The surface this antibody covers on cytochrome c-551, a protein from unclassified Gammaproteobacteria, is mostly loop. A stretch rich in glycine and proline runs across it, bordered by short pieces of helix and the target's N-terminal tail. Nothing here was measured: all structures and binding effects are computational predictions.

The target sequence is: MAACGNPGPSGTPPDTGSGAAPGPRAAAPLTLAKKSGCLACHKVDGKLMGPAWTAVAERYRGDPDARNRLINKVKSGGAGNWTKVTGGMPMPPNYPRVSDEDITKLVDFVLALKK

The binder is an antibody Fv, which starts as: VH: QVQLQQSGPGLVKPSGTLSLTCAVSGASISSANYNSWVRQSPGRGLEWIGGIDPLGFKYYSPSLKSRVTMSVDQPKNQFSLHLTSVTAADTAVYYCARKEGGRDYWGQGTLVTVSS VL: DIQLTQSPSSLSVSVGDRVTITCRASQAINDHLAWYQQKPGKAPKLLLYAADMLQSGVPSRFSGSGSGTDFTLTISSLQPEDFATYYCQHIDLYIFFGGGTKVEIK

Backbone model:
Amino acid sequence: MAACGNPGPSGTPPDTGSGAAPGPRAAAPLTLAKKSGCLACHKVDGKLMGPAWTAVAERYRGDPDARNRLINKVKSGGAGNWTKVTGGMPMPPNYPRVSDEDITKLVDFVLALKK
Amino acid sequence: QVQLQQSGPGLVKPSGTLSLTCAVSGASISSANYNSWVRQSPGRGLEWIGGIDPLGFKYYSPSLKSRVTMSVDQPKNQFSLHLTSVTAADTAVYYCARKEGGRDYWGQGTLVTVSS
Amino acid sequence: DIQLTQSPSSLSVSVGDRVTITCRASQAINDHLAWYQQKPGKAPKLLLYAADMLQSGVPSRFSGSGSGTDFTLTISSLQPEDFATYYCQHIDLYIFFGGGTKVEIK
């Protein structure tokens, strides 16, 4: 998960308001994603500056090591494996602005997405 | 259309501070993007000085880290470079650059000469 | 720090020649490498990103290859407008440039 948001108070994503949300079981992770700044650069089901989260889920489906690698990548940032989508741009580091716990929740949400 | 316009003095005294500003037009400085400074001298070619990522975190070249700061002026839609304790080795053409929307934008370049 | 070593540092070539420039990274950098062209008096221009992806508007005679530590920029048939200095660049959170390769047209 990448975050590309406006600079703001520590850890506060831009407030874009609530639009029509996915079903109830996805609302809490999407609210967390918005607060964490992820939705400035990512969409669930479409490319923005970074890859669509459904594409991330599909790429790593069945990879037992992907969870820990993605948690670490979200924390430390970097260009990663999506350079052909991002135009070579790196993801900013999200830790410690976003907590370990929240990063883990977001990665688990992304990896559980279905296309 | 995004354009980058540089400003700042082209002559700096030794041990002084080099200060340059890059004005962004056609996009908000606070939109998700990467802004950076690069310099070029005959002896060292292109050298990245530092950058500001989309979250506003600043990264400085390890070789310049102790002498460089960068800042953003959101109301003026500008970002700036400050390099302290300059010597003749800091004489170079300085460029600002911005990556946005899959596009690569560069300022016009500013020759800064460090001379007594 | 990532160090990028370009070779050769310069070369003299004729229009129509195939030109190959190499860039070697001090450690593996995946495909996190870009190539820039710079003409005298101008800002650098991005040619390729992600080692082998051609930037929009760049002629197809330019191509890139490599992954890990060894990267190559190729100009399949040099044109007069290709006189320039070429730089490889590692881009991640920190950015490093190679020393450049000056391509001179006889």

Binder residues carry HC for heavy chain or LC for light chain, and are numbered sequentially along each chain. Residues without a prefix belong to the target. Each design is built from the best design so far and compared with it. At first that is the starting antibody, which the model cannot place reliably on the target.

Design 1 combines HC S30D, HC F57I, LC N30L and LC L93D. In this model, they appear to leave the antibody worse at binding. They add negative charge to CDR-H1 and CDR-L3 and aliphatic side chains to CDR-H2 and CDR-L1, but with the placement still uncertain, no contact explains the result. We keep the starting antibody.

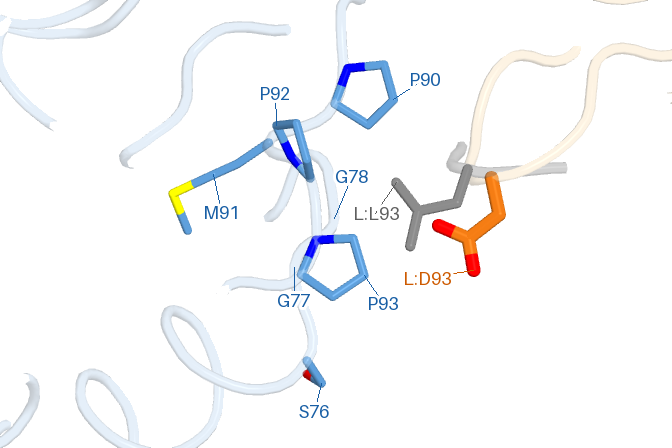
LC L93D near target G78, P90 and P93, with the old side chain gray, the new one orange and target residues blue. Here and below, any dashes link polar atoms that lie close in one sampled model; the description keeps to bonds found in a majority of the models.

Design 2 makes LC D92M alone, and this variant is predicted to bind less strongly. A short acid in CDR-L3 becomes a flexible, greasy chain. We can infer that aspartate suits the position better, though there is no dependable pose to say why. It stays.

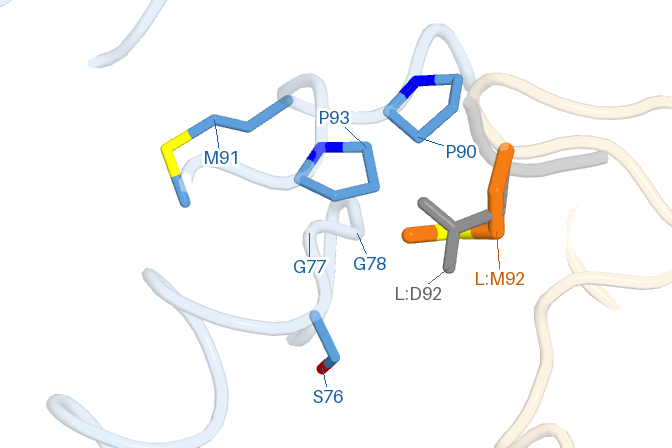
LC D92M near target G77, G78 and P90, with the old binder laid onto the new pose.

Design 3 brings HC L55Y, LC Y49R and LC D92Q. Judged against the best design so far, they confer diminished predicted binding. CDR-H2 gains a ring, the light-chain framework trades a ring for a positive charge, and CDR-L3 loses an acid. The pose remains unresolved, and all three are dropped.

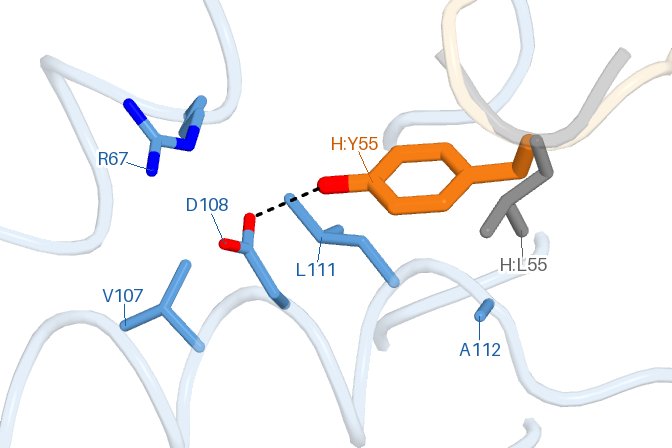
HC L55Y near target R67, D108 and L111, with the old binder laid onto the new pose.

Design 4 changes each heavy-chain CDR, through HC Y34D, HC Y59M and HC K99Q. With these applied, binding is expected to be reduced. Two aromatic rings and a positive charge disappear, but again there are no trustworthy contacts to interpret. The starting antibody stands.

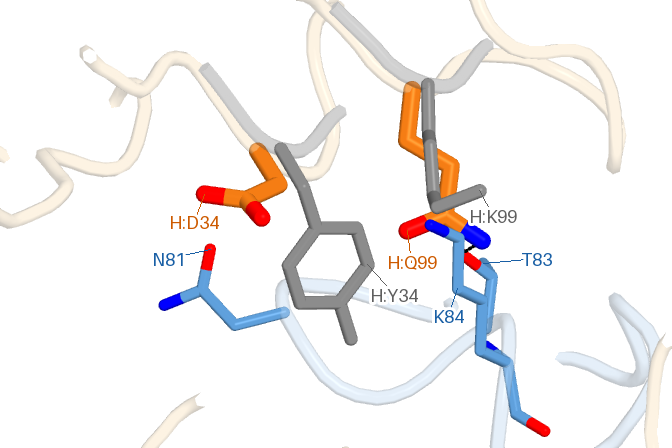
HC Y34D and HC K99Q near target N81, T83 and K84, with the old binder laid onto the new pose.

Design 5 pairs HC L55F with HC G102A, and the predicted binding outlook is positive. Now the antibody settles into a readable pose. HC F55, in CDR-H2, rests against G5, P92 and R97, while HC A102, in CDR-H3, only grazes T86 and G87. Aromatic faces sit well against proline rings and arginine side chains, so the phenylalanine is a plausible cause, but alanine may also stiffen its loop. Both mutations are carried forward.

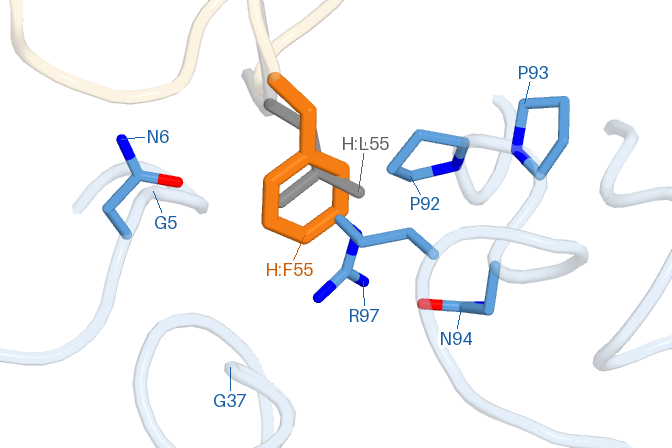
HC L55F with target G5, P92 and R97.

Design 6 introduces HC A32N, HC Y34F, LC Y49W and LC D52N. In this model, they appear to weaken binding. HC N32 exchanges contact with C4 for a hydrogen bond to the G5 backbone, and LC W49 reaches K84 as well as G87. However, HC F34 lacks the hydroxyl that bonded to the P90 backbone, LC N52 gives up the salt bridge to K84, and HC Y59 slips off P93. The losses probably outweigh the gains. Design 5 remains the best design so far.

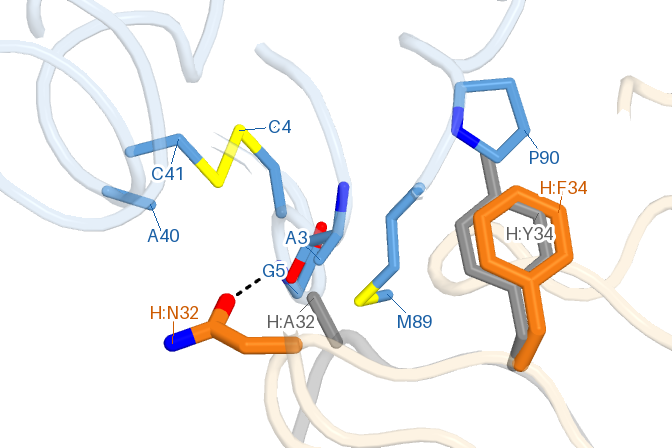
HC A32N and HC Y34F with target C4, G5, M89 and P90.

Design 7 carries LC N30D, LC A50E and LC I91R, and is predicted to bind much less strongly. Beforehand, LC N30 hydrogen-bonds to N81, LC A50 nestles against T83 and K84 with a backbone hydrogen bond to the latter, and LC I91 brushes A79 and G88. Afterwards, the pose can no longer be trusted. Large charged side chains may not fit so close to the target, although we cannot single one out. None is kept.

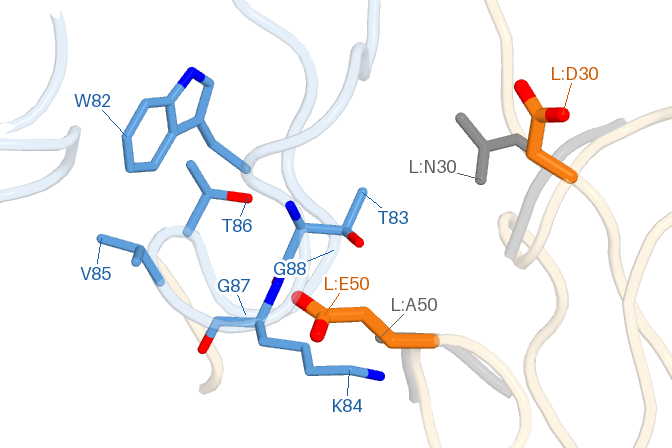
LC A50E and LC N30D near target T83, K84 and G87, with the variant laid onto the earlier design's pose.

Design 8 makes HC N33S, HC P54F, HC F57N and LC I91Q. Judged against the best design so far, they confer improved predicted binding. Where HC P54 met C4 and P92, HC F54 spans M1, C41 and P92, a nonpolar patch well suited to a ring. The other new side chains touch only lightly: HC S33 at M89, HC N57 at P92 and P93, and LC Q91 at A79 and G88. HC K99 gains contact with G88, while HC A32 leaves C4 and HC Y34 loses both M89 and its hydrogen bond to P90. The new ring may be what tips the balance, but all four go forward together.

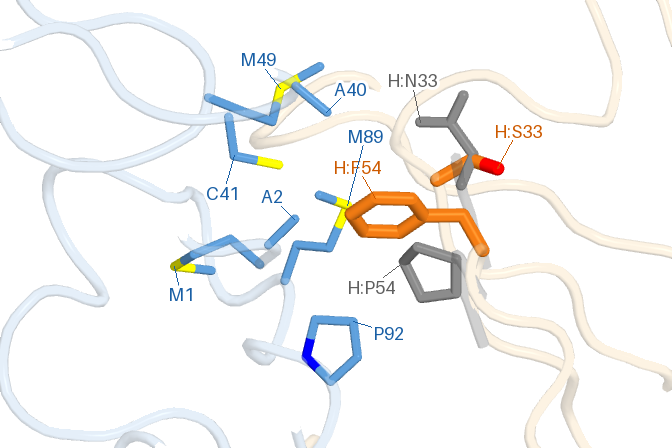
HC P54F and HC N33S with target M1, C41, M89 and P92.

Design 9 applies LC N30Q and LC M53E, and predicted binding is roughly maintained. LC E53, in CDR-L2, lies along K84 as the methionine did and adds a salt bridge. Meanwhile LC D31 loses its own bridge to that lysine, and the longer LC Q30 gives up the hydrogen bond to N81. HC F54 and HC F55 pick up C4 and A3. These changes appear to cancel, so we stay with design 8.

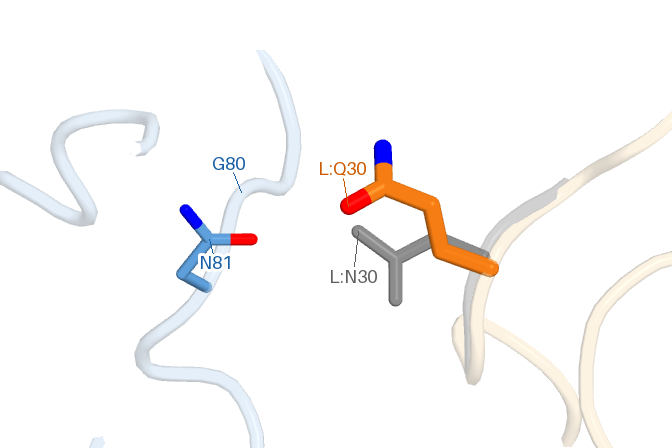
LC N30Q with target G80 and N81.

Design 10 combines HC A32E, HC F54L, HC F55Y and LC M53R, with a negative outlook for predicted binding. HC Y55 adds hydrogen bonds to R97 and the C4 backbone, yet more contacts need not mean a better design. HC L54 no longer reaches M1 or C41, HC E32 shifts from M49 to C4, and HC Y34 leaves P90. LC R53 also puts a positive charge beside K84, where repulsion is likely. The set is discarded.

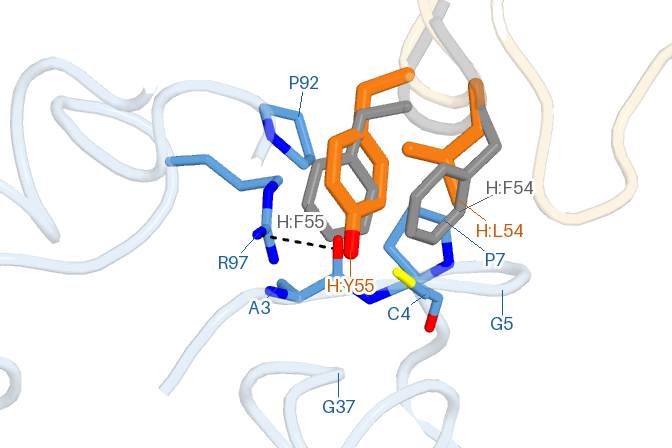
HC F55Y and HC F54L with target C4, P7, P92 and R97.

Design 11 makes only LC A50S. In this model, it appears to leave the antibody far worse at binding. The added hydroxyl hydrogen-bonds to T83, and the backbone bond to K84 survives. Across the interface, though, HC K99 loses its hold on G87 and G88, and HC Y34 trades P90 for M89. Perhaps this spot in CDR-L2 is so snug that one extra oxygen shifts the whole antibody. The alanine stays.

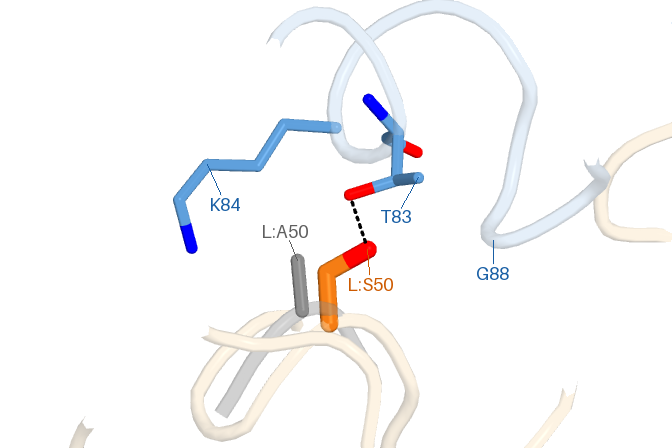
LC A50S with target T83, K84 and G88.

Design 12 brings HC F54Y, HC F55L and HC A102G, and is expected to bind less strongly than the best design so far. HC Y54 keeps C41 and P92 and meets C4 and G5 in place of M1, while HC G102 grazes the same residues as the alanine. HC L55 retains P92 but loses R97. That fits a preference for phenylalanine there, without isolating it. Design 8 stands.

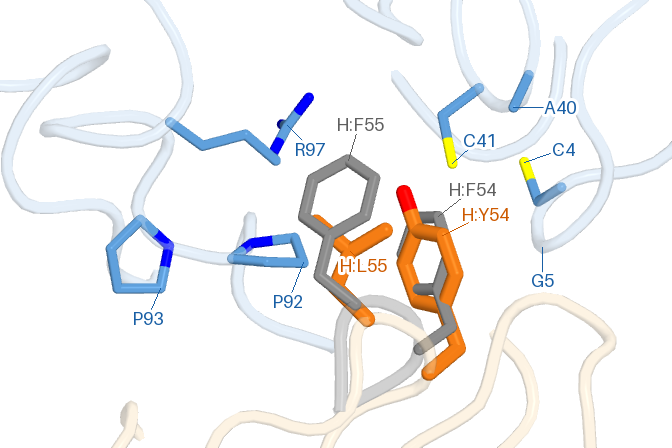
HC F55L and HC F54Y with target C41, P92 and R97.

Design 13 pairs HC G101L with LC D92Y. Judged against the best design so far, they confer greatly diminished predicted binding. HC G101, in CDR-H3, had skimmed M49, T86, G87 and M89, and LC D92 had lain against G78 and A79, hydrogen-bonding to the A79 backbone. With bulkier residues at both sites, the model finds no convincing placement. Crowding or the lost bond could be responsible, and neither mutation is kept.

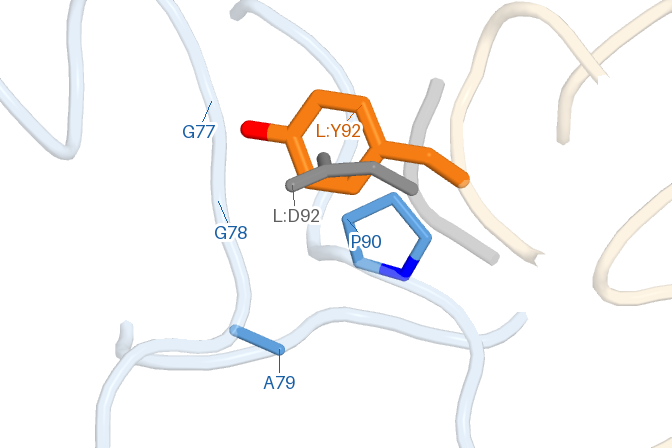
LC D92Y near target G78, A79 and P90.

Design 14 applies HC F55N, HC E100Y and HC A102S, and binding is expected to be reduced. HC N55 touches G5 and P92 and bonds to the P93 backbone, but lets go of R97. HC Y100 makes firmer contact with M49 than the glutamate did, and HC S102 stays at the margin. Those gains may not repay the loss of the ring at HC 55. We keep design 8.

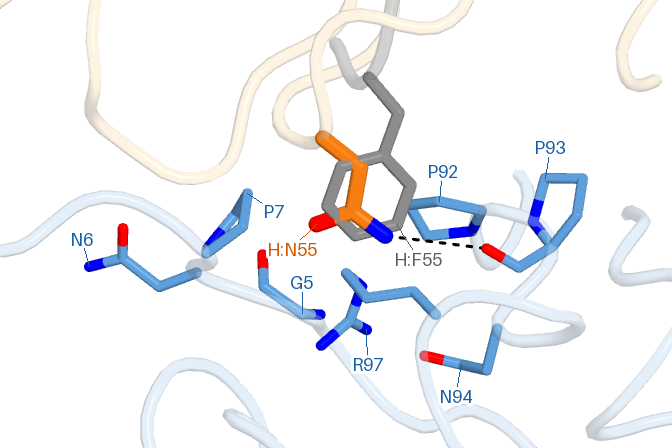
HC F55N with target G5, P92, P93 and R97.

Design 15 makes HC Y59F alone, and the predicted binding outlook is positive. The tyrosine, in CDR-H2, only brushed P93, whereas phenylalanine sits firmly against it. Neighboring HC N57 now also contacts P93 and hydrogen-bonds to its backbone, and HC F54 gains C4. Removing the hydroxyl probably lets the loop settle closer to the proline. This becomes the best design so far.

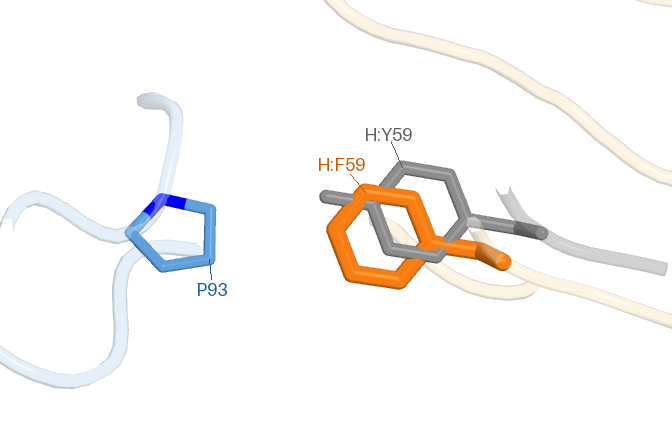
HC Y59F with target P93.

Design 16 makes HC S30T, which in this model appears to leave binding about the same. The serine, in CDR-H1, had no lasting contact, and threonine's extra methyl brings only a faint touch with G5 and N6. The position seems peripheral, and the serine stays.

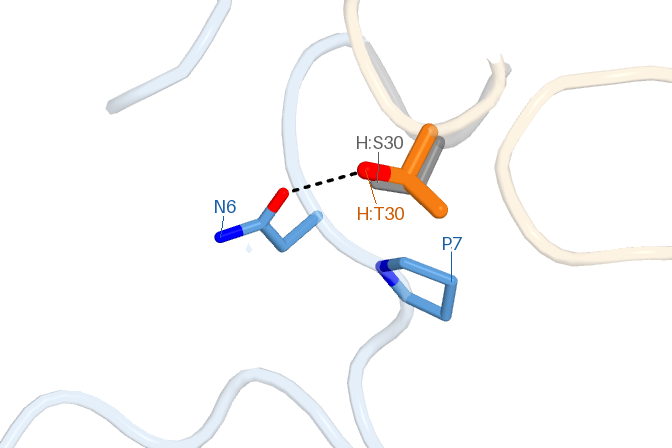
HC S30T with target N6 and P7.

Design 17 combines HC A32P, LC N30K and LC M53E, and is predicted to bind more strongly. HC P32 extends the alanine's contact with M49 to C4 and C41, offering a rigid nonpolar ring to these sulfur-bearing side chains. LC K30 preserves the hydrogen bond to N81. LC E53 forms its salt bridge with K84, and unlike in design 9, LC D31 keeps its own. Gaining contacts without those losses may explain the result, and all three mutations are carried forward.

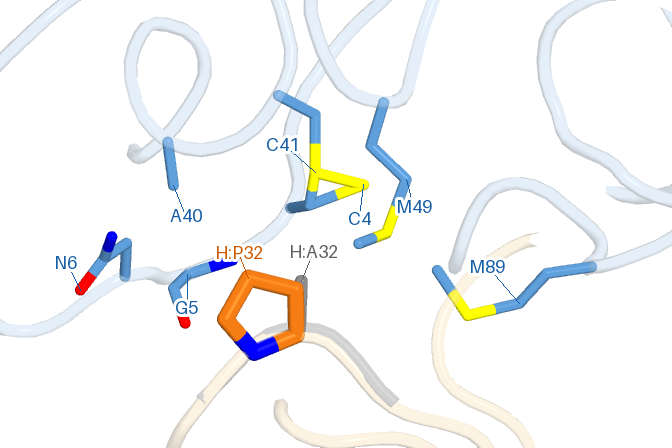
HC A32P with target C4, C41 and M49.

Design 18 makes LC A50Y. Judged against the best design so far, it confers greatly diminished predicted binding. The ring lies against T83, G87 and G88, but the contact and backbone hydrogen bond with K84 disappear. LC D31 loses its salt bridge too, while HC Y34 and HC K99 leave P90 and M89. As with serine and glutamate, the simplest inference is that there is little room for more than alanine. The mutation is dropped.

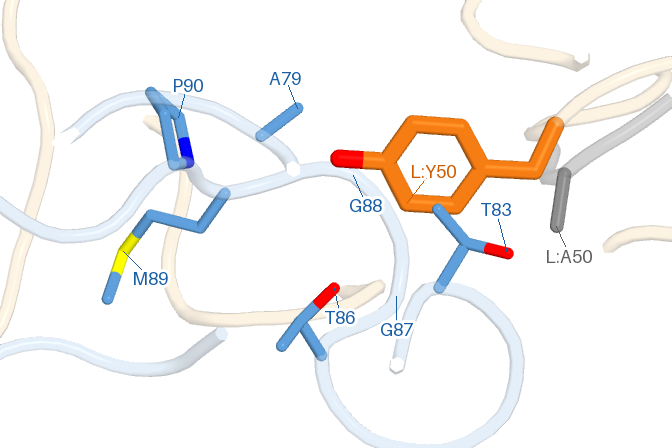
LC A50Y with target T83, G87 and G88.

The best design overall is design 17, predicted to bind far better than the starting antibody, with moderate confidence in its interface. It carries HC A32P, N33S, P54F, L55F, F57N, Y59F and G102A, together with LC N30K, M53E and I91Q.

Its sequence is: VH: QVQLQQSGPGLVKPSGTLSLTCAVSGASISSPSYNSWVRQSPGRGLEWIGGIDFFGNKFYSPSLKSRVTMSVDQPKNQFSLHLTSVTAADTAVYYCARKEGARDYWGQGTLVTVSS VL: DIQLTQSPSSLSVSVGDRVTITCRASQAIKDHLAWYQQKPGKAPKLLLYAADELQSGVPSRFSGSGSGTDFTLTISSLQPEDFATYYCQHQDLYIFFGGGTKVEIK

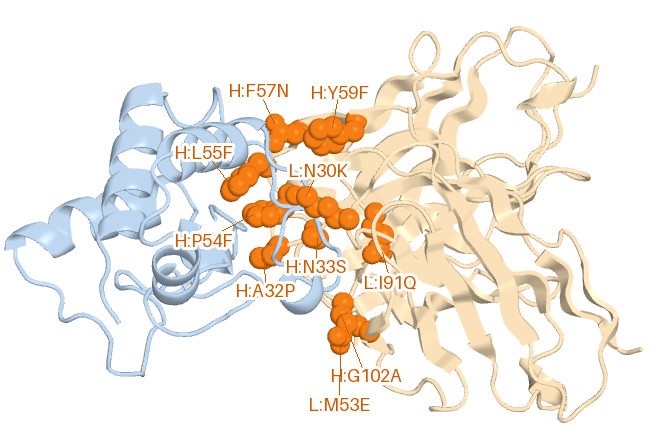
The whole final complex, with the target pale blue, the binder pale orange and side chains that differ from the start as orange spheres.

On the heavy-chain side, the predictions favor nonpolar rings. Phenylalanines at HC 54, 55 and 59 cover C41, P92, P93 and R97, HC P32 meets C4, C41 and M49, and HC Y34 rests on P90. Of these choices, only HC F59 is supported by a single mutation. HC N57 and HC K99 supply hydrogen bonds to the backbone at P93 and G87.

On the light-chain side, they favor acids at LC 31, 52 and 53 around K84, a hydrogen-bonding partner for N81 at LC 30, and aspartate at LC 92 against the A79 backbone. The clearest preference is for alanine at LC 50, tucked against T83 and K84.

The predictions argue against enlarging that alanine, even to serine. More tentatively, they disfavor a positive charge beside K84, bulk at HC 101 or LC 92, and trading the CDR-H2 phenylalanines for smaller or more polar residues, even when the trade adds a hydrogen bond.